# Side-chain replacements in a minibinder for cytidine deaminase

The target is a bacterial cytidine deaminase.

Target sequence: MSDSDIQTVSTEDAAQLLAAAESAANQAYAPYSKFRVGAAVLTEKGVFTGANIENASSNLGICAERVALSHARMHQVTKIIGIAVNCIDAPEVTDLQSGITMPCGGCRQWFVELAPEAWIITNGSQEVFRTQDLLPKPFVLKNSNDTP

Starting binder: SEKEIELLRIVILRHRADQNYRRRVKNIKQEAIDNGESAAVAQRKIRKALRRYKRIMRALKRLDAAVEAQ

Here is the predicted structure of the unmutated complex.
């Protein structure tokens, strides 16, 4: 197993992504939870950001990660290299409950679909994750182009 | 590699320390406004926060150098 087989996020890129995610969190619409989250995705076309957009009907809200991925997708990126998530409102809660900055299950499924080889970092965990680490048994459908 | 992952962890920790410090300073300034605290009281609190921040950043710099030397 060599490092040449893995798309890695450099320390400079990781720092850039965490800062971009922090800045993006200021754009969040979070009147119900008061927890503003930003996300940044590194692509071959640069960095794209997003922030959570809550809704009174909670199942209609959109996580920061999905906004950032949609943003990148609208620029027709073909490769998501890395993803950073940054919650700016509850660092002390994050320190005690490290899961609050982790992507939700829906976002993990979006990562499998759109960013299968990405590194994922958050301001609430010392760990660097790969998409497979977060969702080892994803839901999949066959792509018609993948069948002989 | 383990070394690259350790260096990435240090980047994350450095960002958290910096983010927490900036937030603490902002909160000290807002508390001073809200509570009518003197500039001297606010400055004392900010100096304390800066000393803690510098201590953390020095520790992370030493850890970074140790990991790089491996």
């Amino acid at each position: 197993m060599s490092d040449s087989d893995i798309q890695t996020v450099s320390t400079e890129d990781a720092a850039q992504l965490l800062a971009a995610a922090e800045s993006a969190a200021n754009q969040a619409y979070a009147p119900y939870s008061k927890f503003r989250v930003g996300a940044a995705v590194l692509t071959e076309k640069g960095v794209f950001t997003g922030a959570n957009i809550e809704n009174a009907s909670s199942n209609l809200g959109i996580c920061a990660e999905r906004v950032a991925l949609s943003h990148a997708r609208m620029h027709q990126v073909t490769k998501i290299i890395g993803i950073a998530v940054n919650c700016i409102d509850a660092p002390e809660v994050t320190d005690l409950q490290s899961g609050i900055t982790m992507p939700c299950g829906g976002c993990r499924q979006w990562f499998v679909e759109l960013a299968p080889e990405a590194w994922i970092i958050t301001n609430g965990s010392q760990e660097v994750f790969r998409t497979q680490d977060l969702l080892p048994k994803p839901f999949v459908l066959k792509n018609s182009n993948d069948t002989p | 590699s383990e070394k690259e992952i350790e260096l990435l962890r240090i980047v994350i920790l450095r960002h958290r320390a910096d983010q927490n410090y900036r937030r603490r300073v902002k909160n000290i300034k807002q508390e001073a406004i809200d509570n009518g605290e003197s500039a001297a009281v606010a400055q004392r609190k900010i100096r304390k926060a800066l000393r803690r921040y510098k201590r953390i950043m020095r520790a992370l710099k030493r850890l970074d150098a140790a990991v790089e030397a491996q």

All structures and changes in binding described here come from computation, and none was measured.

1. What does V11->W + Q19->S do to the starting binder, the initial working design? The candidate ranks far worse, with no reliable placement on the target. Both positions lie in the binder's first helix: V11 rested against target T11, A14 and A15, while Q19 touched target E22 and hydrogen-bonded to N86. Tryptophan may be too bulky for that close fit and serine too short for that bond.

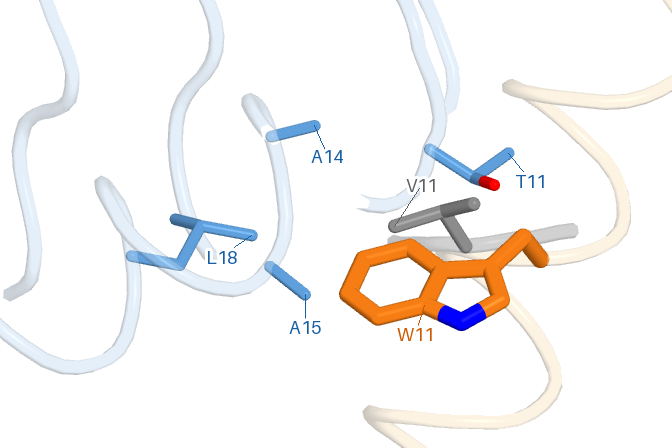
V11->W beside target T11, A14, A15 and L18, with the old side chain gray, the new one orange and target residues blue. These views use one predicted model apiece and draw its polar contacts as dashes; the discussion ignores those that don't recur across predictions.

2. How does S1->N + L7->K fare? Predicted affinity is about the same, and the working design stays. At the binder's tip, S1 grazed target D3, and asparagine finds no lasting partner. Lysine at position 7 skims target T11 just as leucine did, so these fringe positions seem to contribute little.

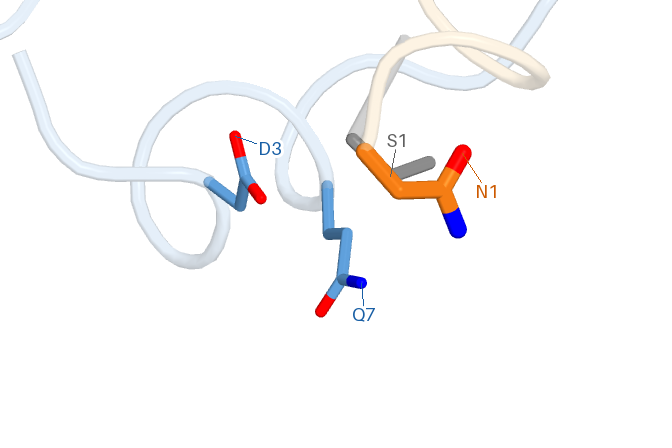
S1->N near target D3 and Q7.

3. What follows from I12->K + L13->M? The modelled interface deteriorates sharply, and no dependable pose emerges. Binder I12 lay against I121 in a target strand, and L13 against Q126 in a loop. Putting a charge beside nonpolar I121 is the likelier problem, although the methionine is not tested separately.

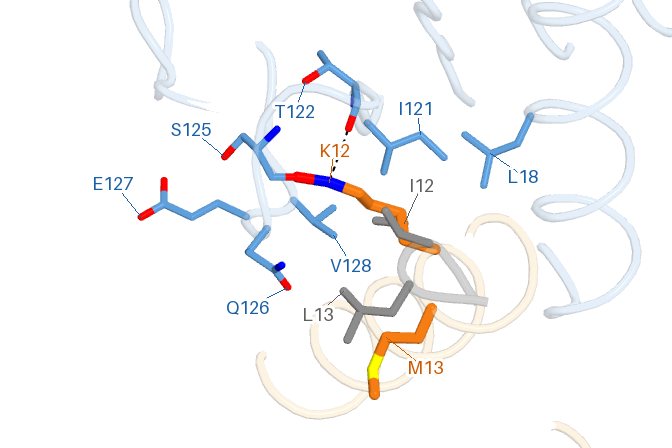
I12->K + L13->M among target L18, I121 and Q126.

4. And H15->Y + R22->K? This candidate badly underperforms in silico, leaving its docking uncertain. Binder H15 touched target L18 and A19 and hydrogen-bonded to E22 and N86, while binder R22 formed a salt bridge with target E22. Lysine keeps the charge but lacks arginine's reach and forked tip. Both replacements alter partners of the same glutamate, and their effects cannot be separated.

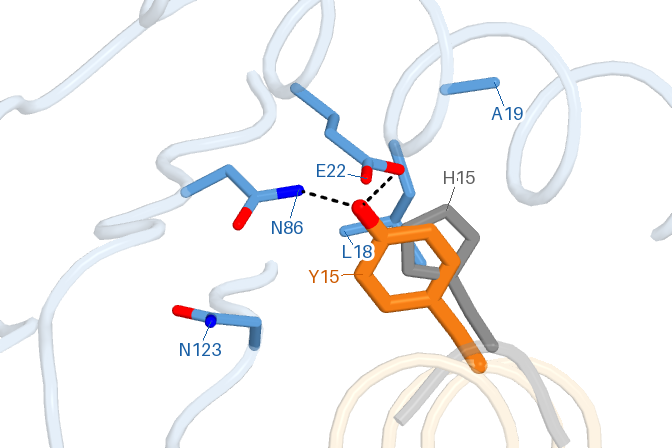
H15->Y beside target L18, A19, E22 and N86.

5. Where does L8->R + R23->N lead? Predicted affinity is much lower, with no settled binding mode. Binder L8 nestled against target T11 and V128, and R23 leaned on P91 in a target loop. Arginine brings length and charge to a largely nonpolar spot, while asparagine may fall short of the loop.

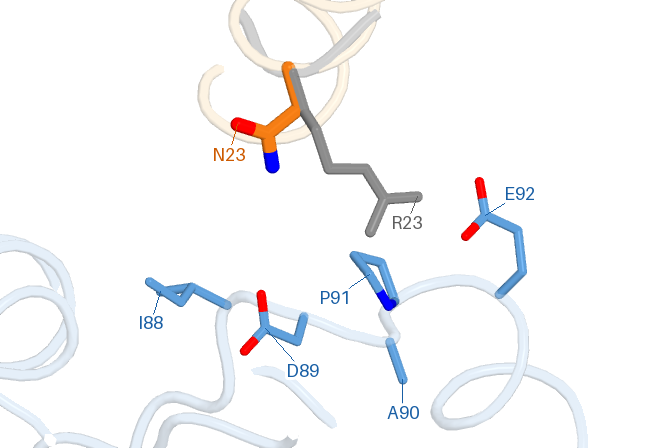
R23->N, overlaid on the earlier design's pose, near target I88, D89 and P91.

6. What about L8->R + R22->T? The modelled interaction gets far weaker, again without a trustworthy pose. Threonine cannot reproduce binder R22's salt bridge to target E22. Having failed with different partners, arginine at position 8 looks ill suited to target T11 and V128, though it is never tested alone.

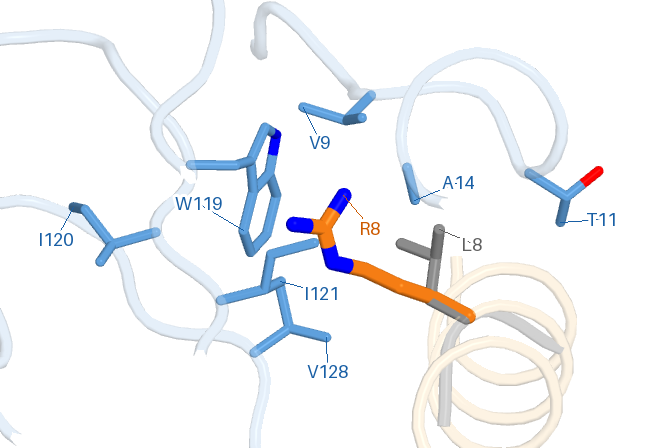
L8->R, overlaid on the earlier design's pose, near target V9, T11 and V128.

7. How does V11->K + R22->E compare? It ranks much worse and cannot be placed with confidence. Lysine puts a long, charged chain where valine fitted against target A14 and A15. Glutamate at binder position 22 would face target E22, presumably turning attraction into repulsion.

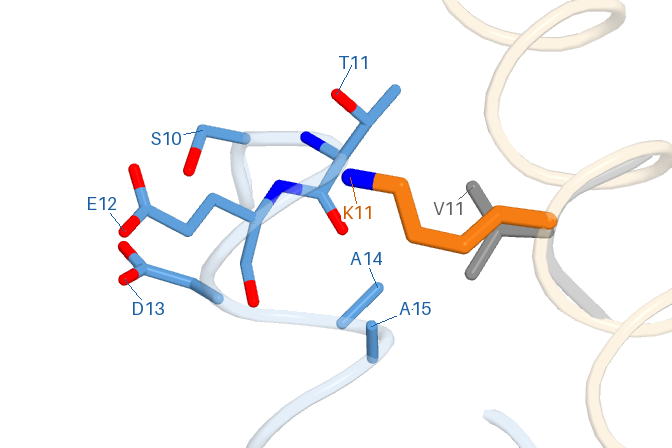
V11->K, overlaid on the earlier design's pose, near target T11, A14 and A15.

8. What is the effect of S1->N + E2->R? The ranking hardly moves, so the starting binder remains the working design. The faint contact between binder S1 and target D3 disappears, and neither glutamate nor arginine at position 2 engages the target. Even a charge reversal appears tolerated at this end of the helix.

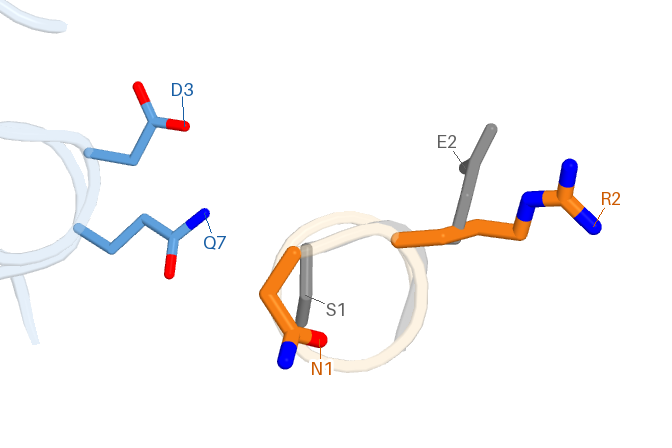
S1->N + E2->R near target D3 and Q7.

9. What comes of L8->V + N20->R? The modelled interaction gets stronger, and this candidate becomes the working design. Valine keeps leucine's contacts with target T11 and V128 and adds V9, S10 and A14, suggesting that a shorter side chain lets the helix sit closer. Binder N20 had no steady partner, whereas arginine reaches the backbone of target V93 with a hydrogen bond. Binder Q19 also gains a bond to target N123. Either replacement, or both, could be responsible.

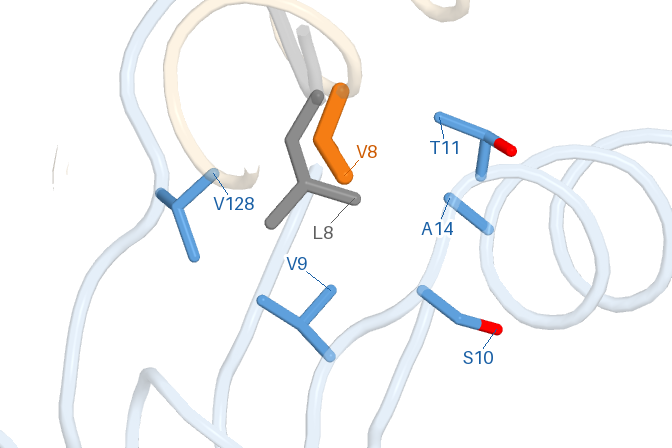
L8->V among target V9, S10, T11, A14 and V128.

10. How does V8->L + K54->R perform? It ranks worse and is set aside. Leucine returns to touching only target T11 and V128, giving up V9, S10 and A14. Position 54, in the binder's second helix, has no steady target contact with either side chain, so the decline probably reflects a preference for compact valine at position 8.

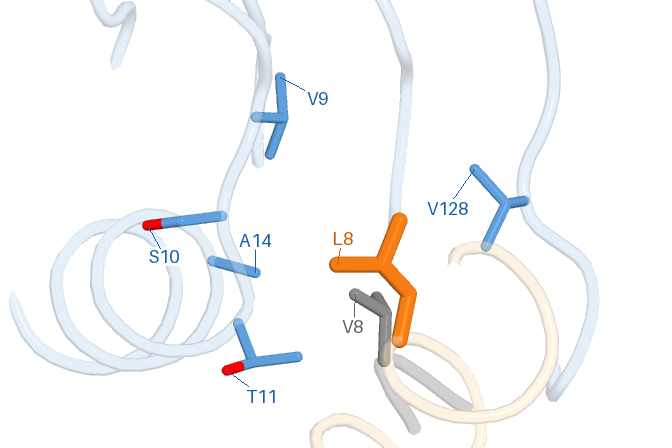
V8->L among target V9, S10, T11, A14 and V128.

11. What happens with I12->S + R20->W? Predicted affinity is far lower. Small, polar serine loses isoleucine's contact with target I121 and only brushes L18, T122 and S125. Tryptophan rests on target E92 but forfeits arginine's hydrogen bond to the V93 backbone. Both losses plausibly matter.

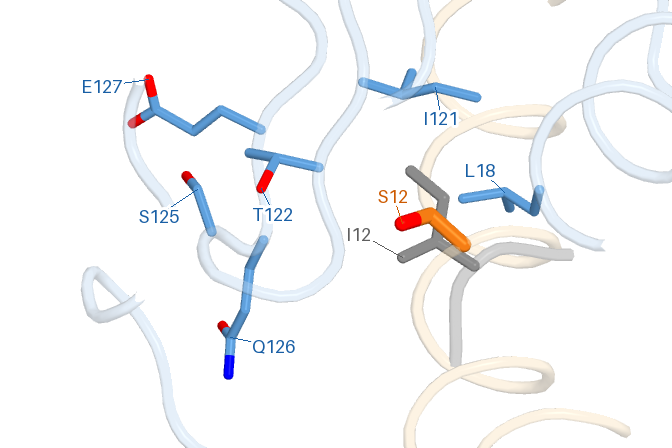
I12->S near target L18, I121, T122 and S125.

12. And H15->R + R23->V? The modelled interface deteriorates severely. Arginine at position 15 forms a salt bridge with target E22 but lacks histidine's hydrogen bond to N86. In the working design, binder R23 bonds to the backbone of target I88, D89 and A90; valine cannot, and merely grazes I88. The new salt bridge evidently does not make up for what is lost.

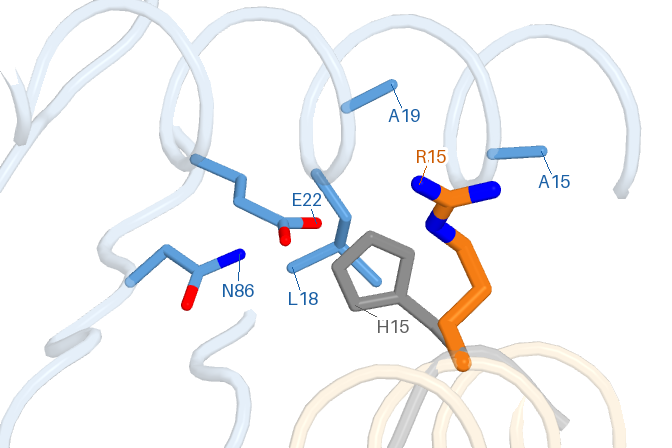
H15->R beside target L18, A19, E22 and N86.

13. What does R16->N + R22->N change? The modelled interaction gets weaker. Asparagine at position 16 keeps arginine's contacts with target N123, but loses the salt bridge to D95 and the bond to the V93 backbone. At position 22 it lets go of target E22, as does the hydrogen bond from binder H15. The cost may come from either site.

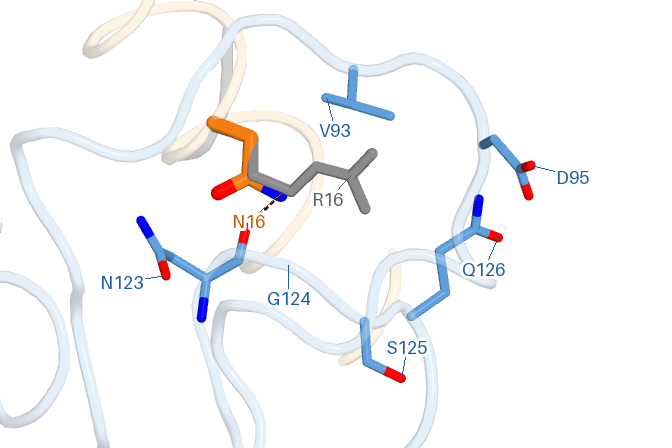
R16->N near target V93, D95 and N123.

14. How does V11->L + H15->R turn out? The candidate underperforms heavily in silico and has no convincing pose. Leucine is nonpolar like valine but longer, and may crowd target T11, A14 and A15. Arginine again removes the ring that lay against target L18, so neither replacement can be blamed alone.

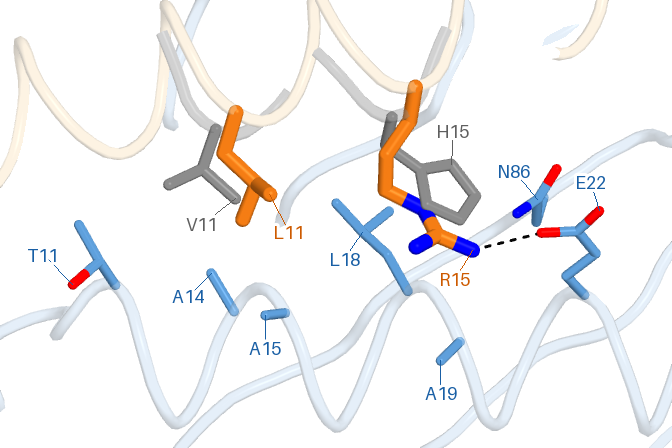
V11->L + H15->R along target T11, A14, A15, L18 and E22.

15. What results from V11->L + I12->M? It ranks far worse, with its placement unresolved, and the working design is still candidate 9. Both replacements preserve nonpolar character but exchange compact, branched side chains for longer ones. Shape therefore seems to matter against target A14, A15 and I121.

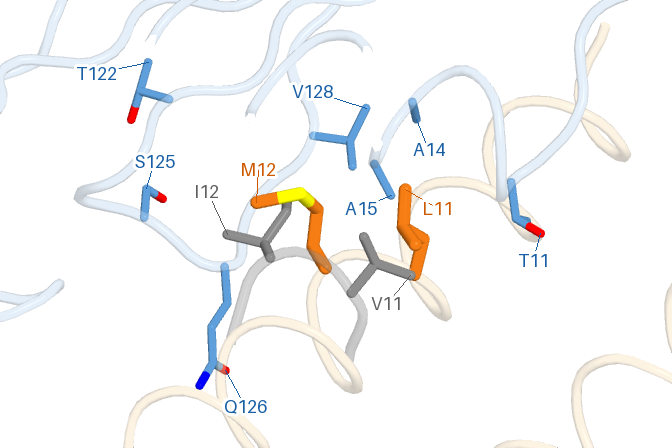
V11->L + I12->M near target T11, A14, A15 and Q126.

16. What does E4->R + R16->I bring? Predicted affinity is higher, and both replacements enter the working design. Binder E4 only skimmed target Q7 and V9, whereas arginine hydrogen-bonds to the Q7 backbone. Isoleucine at position 16 surrenders the salt bridge to target D95 and the backbone bonds to V93 and N123, but sits against L96 and N123. Elsewhere, binder R9 pairs with target E127 and binder I12 reaches target L18. Nonpolar contact may offset the lost polar bonds, though the gain belongs to the pair.

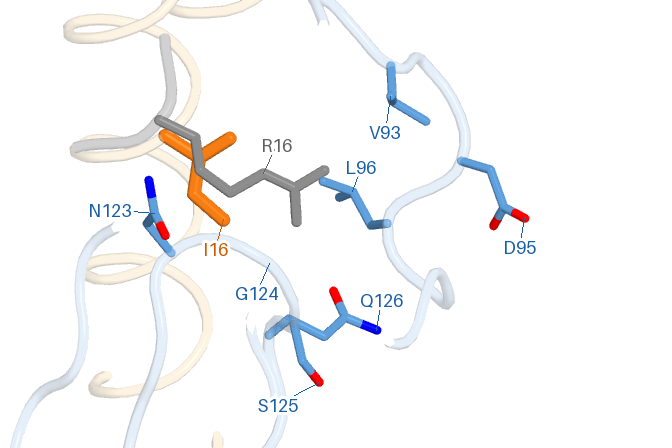
R16->I near target D95, L96 and N123.

17. How does H15->Y + R23->Y do? The modelled interface improves, and the candidate is adopted. Y15 gives up histidine's bond to target N86, but lies against L18 and A19 and hydrogen-bonds to their backbone and to E22. Y23 trades arginine's hold on target D89 for contact with I88 and E22, including a hydrogen bond to the glutamate. Tyrosine's ring and hydroxyl appear to suit this mixed surface. Since H15->Y also appeared in candidate 4, that result may reflect R22->K or the different background.

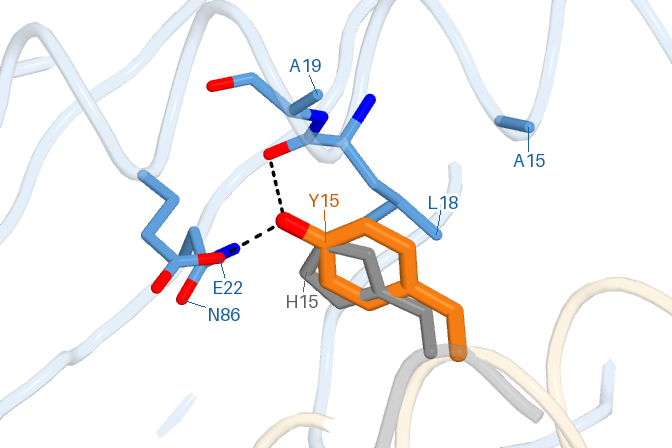
H15->Y beside target L18, A19, E22 and N86.

Candidate 17 is the best design overall. It carries E4->R + L8->V + H15->Y + R16->I + N20->R + R23->Y and ranks far above the starting binder, with a confidently modelled interface.

Final binder: SEKRIELVRIVILRYIADQRYRYRVKNIKQEAIDNGESAAVAQRKIRKALRRYKRIMRALKRLDAAVEAQ

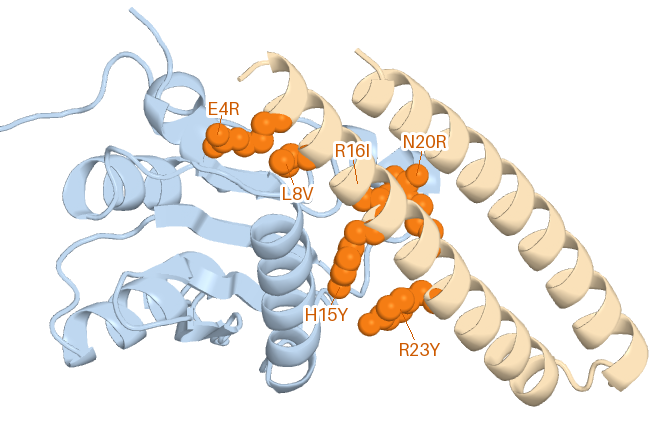
The final complex, with the target pale blue, the binder pale orange and side chains that differ from the start shown as orange spheres.

The predictions favor a binder whose first helix carries the interface. At its center they favor branched, nonpolar side chains: valine at 8 against target V9 to T11, valine at 11 against T11, isoleucine at 12 against L18 and I121, and isoleucine at 16 beside N123 and S125. Around target E22, they favor tyrosines at binder positions 15 and 23, glutamine at 19 and arginine at 22. Arginines at 4 and 20 reach the target backbone, and binder R9 pairs with target E127.

The predictions disfavor longer or charged side chains at 8, 11 and 12, serine at 12, arginine at 15, short side chains at 23 and any tested replacement of R22, while binder positions 1, 2 and 7 appear tolerant. Because every replacement came in a pair, these preferences remain inferences.